The target is UPF0235 protein DRJ52_04090, from a Thermoprotei archaeon: MANYLIEDRDGVFLKVMVKSRAKANRIVGVEGDYLVVEIAAPPTAGRANTELLKFLRKELGVSQIAIIRGMRSRDKILFLRDADPAKVREAIEKILGESS

Our starting binder is a nanobody: QVQLQESGGGLVQAGGSLRLSCAASGSTSGFLYAGWYRQAPGKQREFVAISYGTSSDYAGSVKGRFTISRDNAKNTVYLQMNSLEPEDTAVYYCNVYVGGKDYWGQGTQVTVSA

Modelled complex:
């Protein structure tokens, strides 16, 4: 069962697979338990990580997001502090064309 | 301020088991997430396991052999290590996020002899 979003009392954990060096920033789909996110930045010197966080803040309407695992990996776990799980799920499903 | 106390390391023969513990002291509201990392001599620190929400993830090299768990009443995170191999030899560090901040233990040595 694919589960890229894990609810927590203090926010939302989000499992992402980053594809760097893309032409544009996009949430593109789901692979396994991971939300696939393309990032228009190289993977070096934390550039892709910085761009990922900036992009997801805007795209998901959240203010506090951090990488809790996978700083040097394409497969990451993020924490969206104080985020409403229902709103985050709805935003992602709308982007992917899925009905909630 | 939170302090971490790691324990449970030591010398064990290949095929053996160890259980690492990492207890947090101080005022806390419980761990948002907790994990284990390790560093072998001459290598970079690498991810081993993490517990977050109701989920856990593991490095591929330890999946099926290691289990992370937490005891929220004791503010303690554990790593059960079974079927140990010489390649598991490293200093193991716990990492916890509590009170808005990441904390790291000082490390505990695990040595697996052939």
């Amino acid at each position: 069962m694919a589960n890229y979003l894990i609810e927590d009392r203090d926010g939302v954990f989000l499992k992402v697979m980053v594809k760097s060096r893309a032409k544009a920033n996009r949430i593109v789909g789901v692979e396994g338990d991971y939300l696939v996110v393309e990032i228009a930045a190289p993977p070096t010197a934390g550039r892709a990580n910085t761009e990922l966080l900036k992009f997801l803040r805007k795209e998901l309407g959240v203010s506090q997001i951090a990488i809790i695992r996978g700083m040097r990996s394409r497969d990451k776990i993020l924490f969206l502090r104080d985020a409403d799980p229902a709103k985050v799920r709805e935003a992602i499903e709308k982007i992917l064309g899925e009905s909630s | 301020q939170v302090q971490l106390q790691e324990s449970g390391g030591g010398l064990v023969q290949a095929g053996g088991s160890l259980r690492l513990s990492c207890a947090a002291s101080g005022s806390t509201s419980g761990f948002l997430y907790a994990g284990w990392y390790r560093q072998a001599p001459g290598k970079q620190r690498e991810f081993v396991a993490i517990s977050y929400g109701t989920s856990s993830d593991y490095a591929g090299s330890v999946k099926g052999r290691f289990t992370i768990s937490r005891d929220n009443a004791k503010n303690t995170v554990y790593l059960q290590m079974n079927s140990l191999e010489p390649e598991d030899t490293a200093v193991y560090y716990c990492n916890v996020y509590v009170g808005g901040k990441d904390y790291w233990g000082q490390g505990t040595q695990v040595t697996v002899s052939a």

We number each chain sequentially, with no antibody scheme. Every structure and binding outcome here comes from computation, with nothing measured.

The site lies mostly on the target's strands, where hydrophobic I6, F13, I68, I77 and F79 are joined by D8, K15, Y34, R69 and R81. Loops add R9, D10 and R72.

From CDR1, the binder's L32 rests on the target's F13 and F79, and its Y33 on I68. Framework F47 and CDR2's I50 lie against the target's R69. Also in CDR2, Y52 covers the target's I6, F13 and I77, and D57 forms a salt bridge with K15.

## Candidate 1

Here Y52F+S55A raises predicted binding, and becomes the incumbent, our best design so far. Each mutation removes a hydroxyl from CDR2. F52 keeps the tyrosine's contacts and adds the target's K15, while A55 settles against the I6 that serine only grazed. The binder's D57 loses its bridge to K15. Less polar side chains plausibly suit this greasy patch, though we cannot divide the credit.

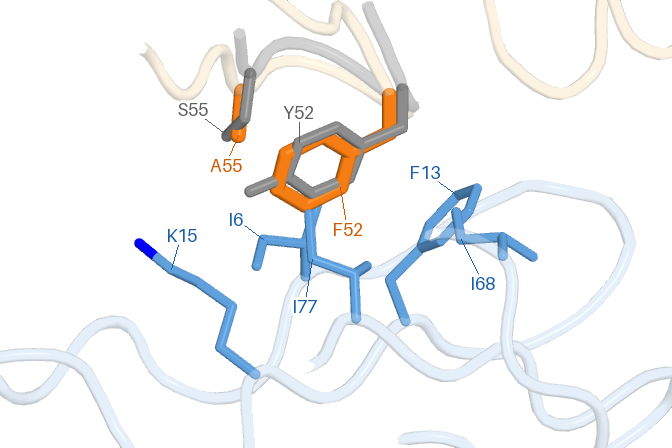
Y52F+S55A, with old side chains in gray, new ones in orange, and the target's I6, F13, K15, I68 and I77 in blue. Here and below, any dashes link polar atoms that lie close in one sampled model; the discussion ignores those that don't recur across predictions.

## Candidate 2

In comparison to the incumbent, the binder carrying Y33M+D57I shows a large loss of predicted affinity. No reliable pose emerges. In the incumbent, Y33 leans on the target's I68, and D57 now hydrogen-bonds to the target's Y34 and pairs with R69. Isoleucine can make neither polar interaction.

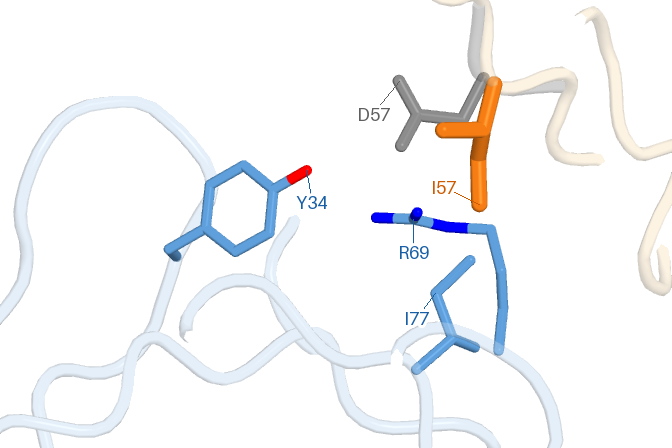
D57I overlaid on the incumbent's pose, beside the target's Y34, R69 and I77.

## Candidate 3

If T54V+D57G goes ahead, the incumbent is expected to remain the better binder by far. The model cannot place this candidate confidently. T54 only brushes the target's I6, so the likelier cause is losing the carboxylate that engages Y34 and R69.

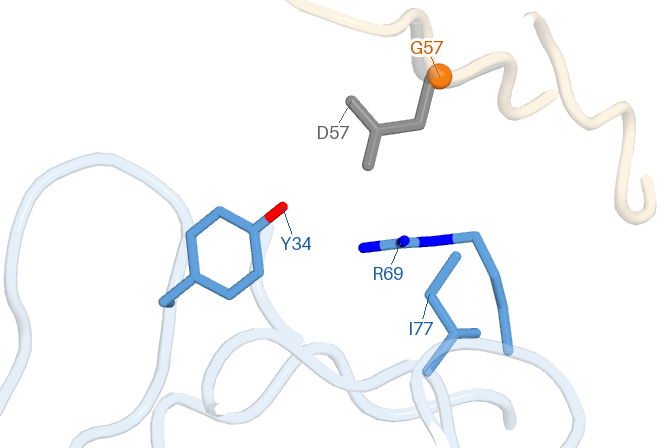
D57G superimposed on the incumbent's pose, near the target's Y34, R69 and I77.

## Candidate 4

Here G30R+T54R+K101R improves predicted binding, and we carry all three forward. G30 had no stable contact, but R30 reaches from CDR1 to bridge the target's D8 and D10, packing against R9 despite their shared charge. R54 only skims I6, and position 101 in CDR3 still has no lasting partner. The new bridges are the natural explanation, although R30 is not tested alone.

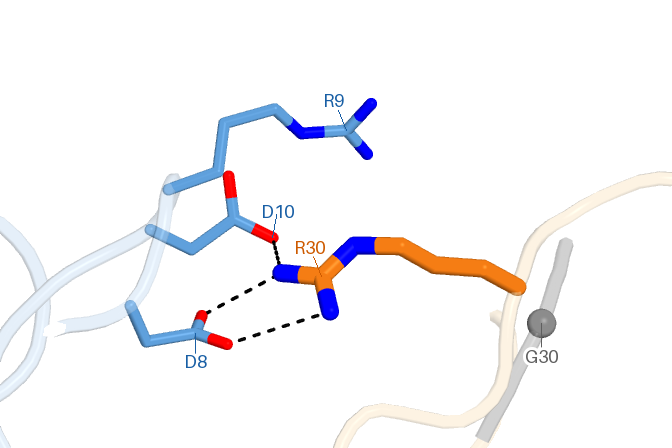
G30R beside the target's D8, R9 and D10.

## Candidate 5

Against the incumbent, the binder carrying R54Y+D57G shows a steep drop in predicted affinity. Its pose is uncertain. R54 had little hold on the target, whereas D57 paired with the target's R69, so suspicion again falls on removing the aspartate.

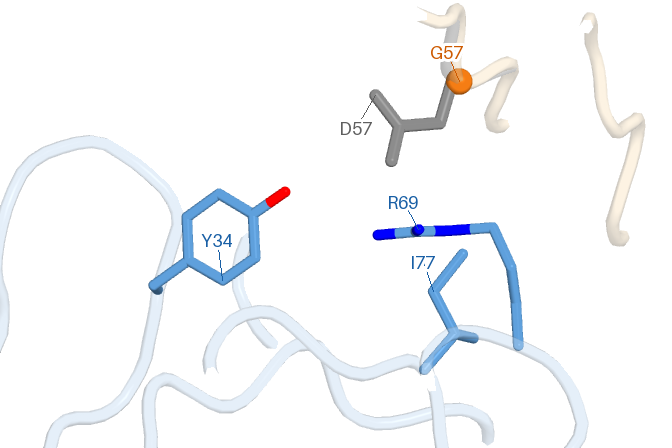
D57G laid over the incumbent's pose, with the target's Y34, R69 and I77.

## Candidate 6

If T28S+Y97N goes ahead, the incumbent is predicted to be outperformed, so we adopt both mutations. Position 28 in CDR1 makes no steady contact either way, and N97 in CDR3 gives up the tyrosine's faint touch on the target's R81. The contacts do not explain this gain.

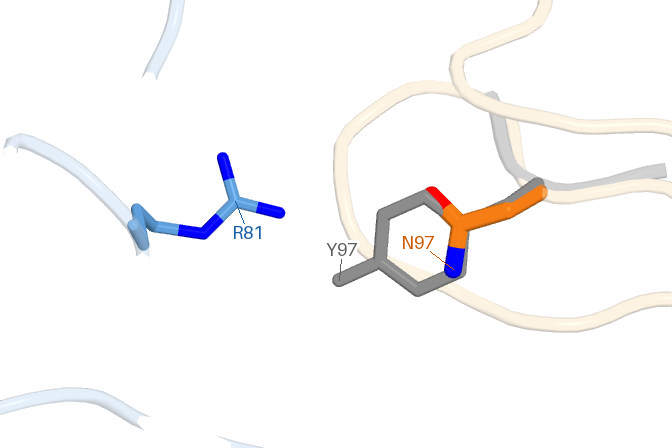
Y97N near the target's R81.

## Candidate 7

Here R30P+R54S lowers predicted binding. Proline still packs against the target's R9, but has no charge to offer D8 and D10. Position 54 grazes I6 as before, which points to the missing salt bridges as the cost.

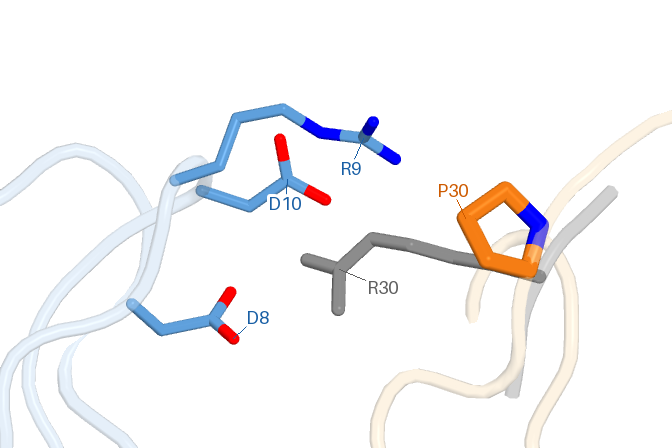
R30P with the target's D8, R9 and D10.

## Candidate 8

Compared with the incumbent, the binder carrying R30S+Y33V shows much weaker predicted affinity. S30 loses hold of the target's D8, R9 and D10. V33 keeps I68 and adds F13 and R69. The target's R69 also changes partners, leaving the binder's F47 and D57 for N95 and D102. Those new contacts apparently cannot replace the old arrangement.

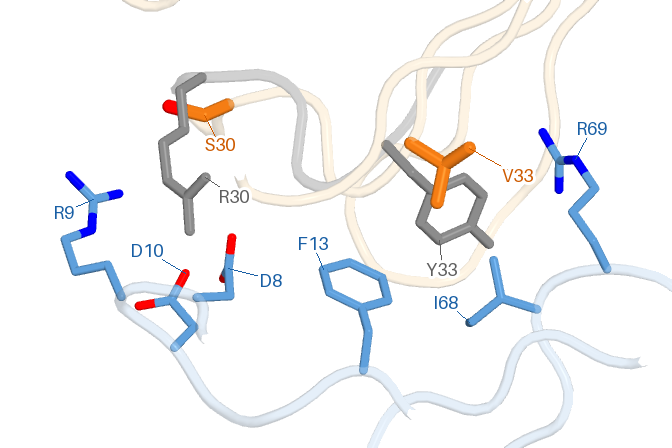
R30S+Y33V among the target's D8, R9, D10, F13, I68 and R69.

## Candidate 9

If R30Q+D57Y goes ahead, the incumbent should stay far ahead in predicted binding. We get no trustworthy pose. Glutamine and tyrosine can form hydrogen bonds, but neither is charged, so the binder gives up its bridges to the target's D8, D10 and R69 all at once.

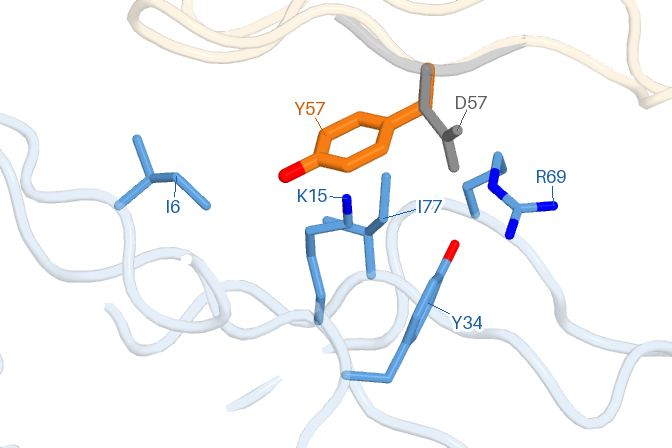
D57Y overlaid on the incumbent's pose, near the target's I6, K15, Y34, R69 and I77.

## Candidate 10

Here L32F+D57Y+G100Y sharply lowers predicted binding. The placement is again unresolved. Rings replace the leucine on the target's F13 and F79, the aspartate at Y34 and R69, and a CDR3 glycine just touching R81. Crowding, lost charge or both could be responsible.

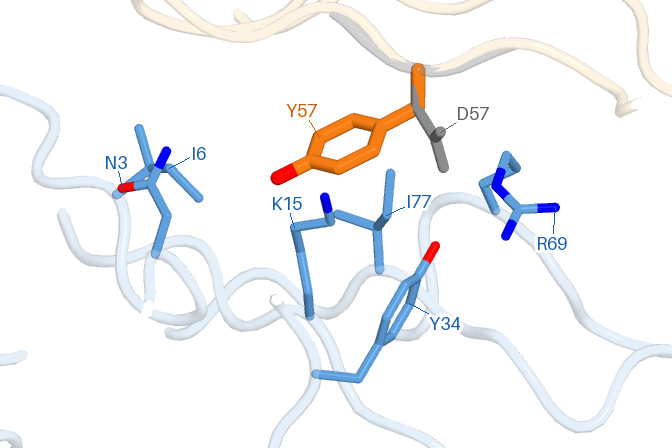
D57Y superimposed on the incumbent's pose, with the target's N3, I6, K15, Y34, R69 and I77.

## Candidate 11

Next to the incumbent, the binder carrying R30K+F52M shows a large fall in computed affinity. Lysine stays near the target's positive R9 without bridging D8 or D10, perhaps because it lacks arginine's broad, forked tip. M52 keeps I6, F13 and I77 but loses K15. The binder's Y33 gains F13 and its D57 gains K15, while its I50 leaves R69. Preserving charge and hydrophobicity does not seem sufficient.

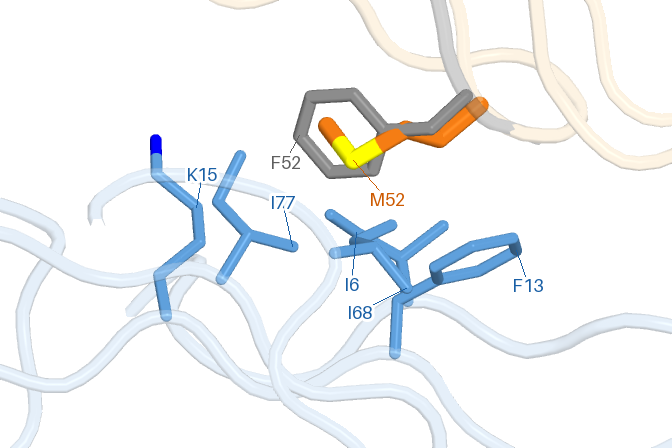
F52M among the target's I6, F13, K15, I68 and I77.

## Candidate 12

If A55G+V98I goes ahead, the incumbent is expected to remain the better binder. Without its methyl group, position 55 hardly reaches the target's I6. Position 98 in CDR3 has no stable contact before or after. The binder's I50 picks up the target's I68, but that may not repay the looser packing on I6.

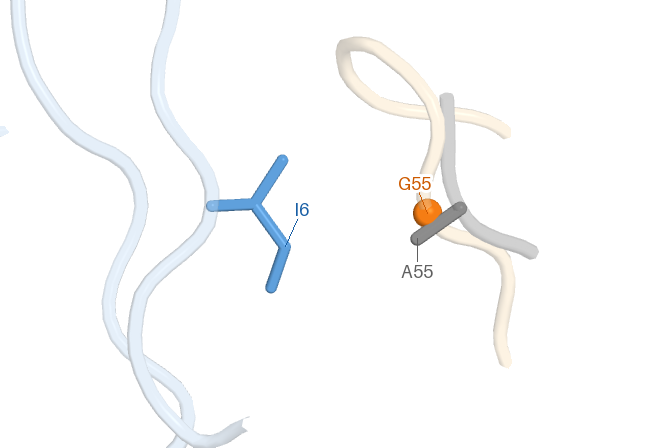
A55G next to the target's I6.

## Candidate 13

Here R30T+Y33V greatly weakens predicted binding. Short, neutral threonine loses the target's D8, R9 and D10. V33 touches both F13 and I68, where tyrosine packed only on I68, so once again a wider set of partners fails to compensate.

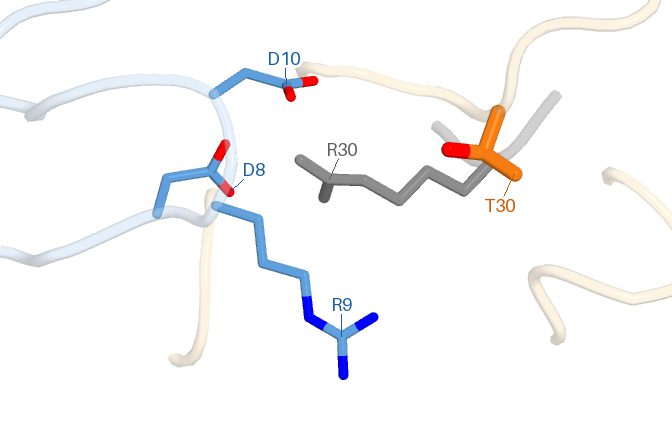
R30T facing the target's D8, R9 and D10.

## Candidate 14

In comparison to the incumbent, the binder carrying R30T+R54Y shows a loss of predicted affinity. T30 merely brushes the target's R9 and makes no salt bridges, while Y54 skims I6 as arginine did. The decline is milder than with R30T+Y33V, which suggests that valine at 33 carries a cost of its own.

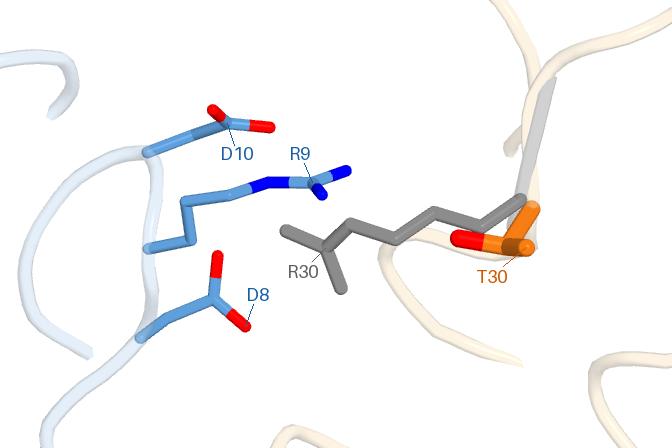
R30T alongside the target's D8, R9 and D10.

## Candidate 15

If L32M+D57G goes ahead, the incumbent is predicted to be much the stronger binder. The nanobody adopts a different pose. M32 has no steady contact, where leucine rested on the target's F13 and F79, and G57 leaves Y34 and R69 to graze I6 and F13. Either original residue may help set the orientation.

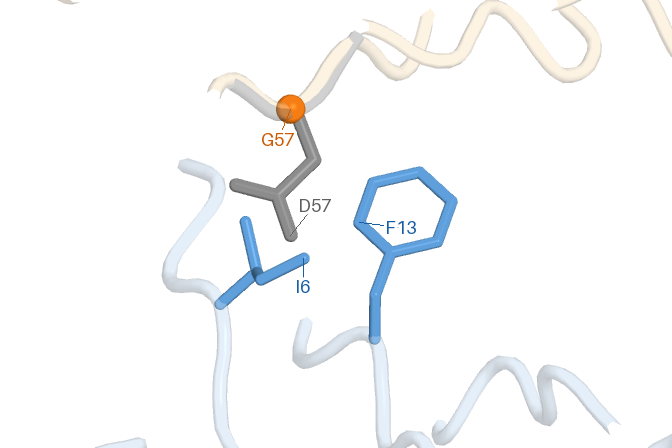
D57G with the incumbent laid onto the new pose, near the target's I6 and F13.

## Candidate 16

Here R30I+Y33F+G53E reduces predicted binding severely. No dependable pose is found. Isoleucine cannot bridge the target's D8 and D10, and phenylalanine strips the hydroxyl from the ring on I68. In CDR2, G53 sat just within reach of the target's I6, D8 and F13, where glutamate might crowd the surface and repel D8.

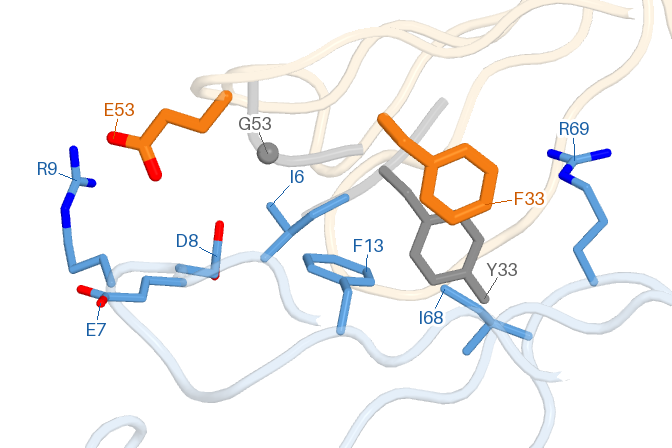
Y33F+G53E with the target's I6, E7, D8, R9, F13, I68 and R69.

## Candidate 17

Relative to the incumbent, the binder carrying R30K+D57E shows lower predicted affinity. Lysine again sits near the target's R9 with no bridge to D8 or D10. The longer E57 keeps the hydrogen bond to the target's Y34, trades the R69 bridge for one to K15, and packs on K15 and I77. This is gentler than any candidate with a neutral residue at 57, hinting that the negative charge matters.

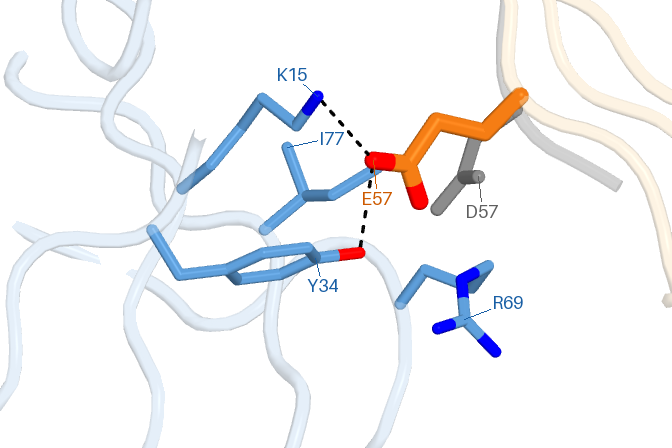
D57E among the target's K15, Y34, R69 and I77.

## Candidate 18

If Y33R+G53D goes ahead, the incumbent is expected to keep a wide lead in binding. The model settles on no convincing pose. Arginine brings a charge to the position facing the target's hydrophobic I68, and aspartate adds bulk and an acid near D8. Either mismatch could explain the result.

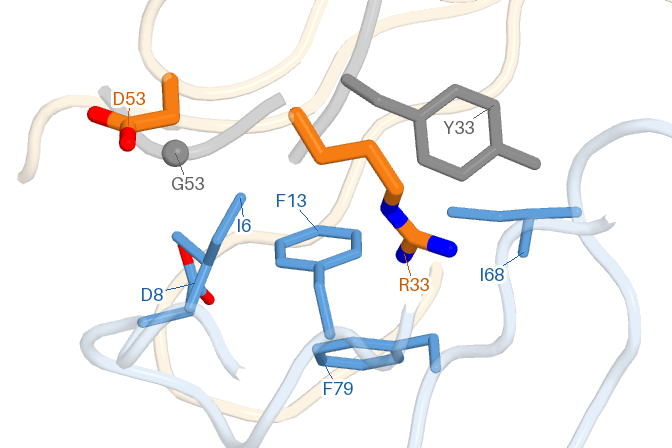
Y33R+G53D overlaid on the incumbent's pose, with the target's I6, D8, F13, I68 and F79.

## The overall best

Candidate 6 is the best design, carrying T28S+G30R+Y52F+T54R+S55A+Y97N+K101R. It is predicted to bind far better than the starting nanobody, with a confidently modelled interface.

Its sequence is: QVQLQESGGGLVQAGGSLRLSCAASGSSSRFLYAGWYRQAPGKQREFVAISFGRASDYAGSVKGRFTISRDNAKNTVYLQMNSLEPEDTAVYYCNVNVGGRDYWGQGTQVTVSA

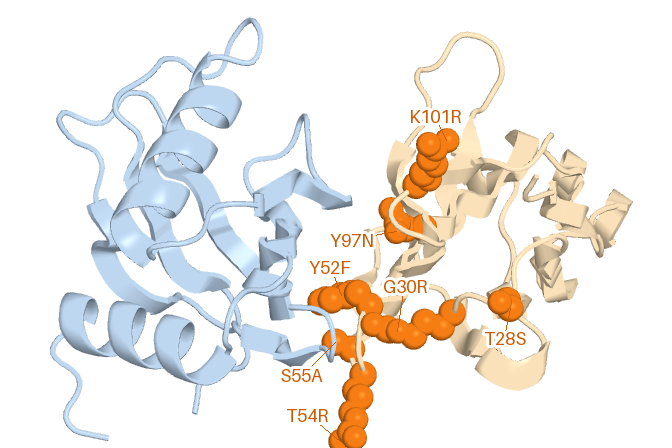
The final complex, with the target in pale blue, the binder in pale orange, and side chains that differ from the start as orange spheres.

So what does this target want? The predictions favor hydrophobic packing from CDR1 and CDR2, supported by two charged anchors. The binder's F52 covers the target's I6, F13, K15 and I77, with a small, nonpolar A55 also on I6. Its L32 rests on F13 and F79, its Y33 on I68, and its F47 and I50 on R69.

For the anchors, the predictions favor arginine at binder position 30, bridging the target's D8 and D10, and aspartate at 57, engaging Y34 and R69. Lysine at 30 does not reproduce those bridges.

They argue against neutral residues at either anchor, acids in place of G53, glycine at 55, and replacing L32, Y33 or F52. Because the mutations always came in groups, these preferences remain inferences, strongest at positions 30 and 57, where the pattern repeats most often.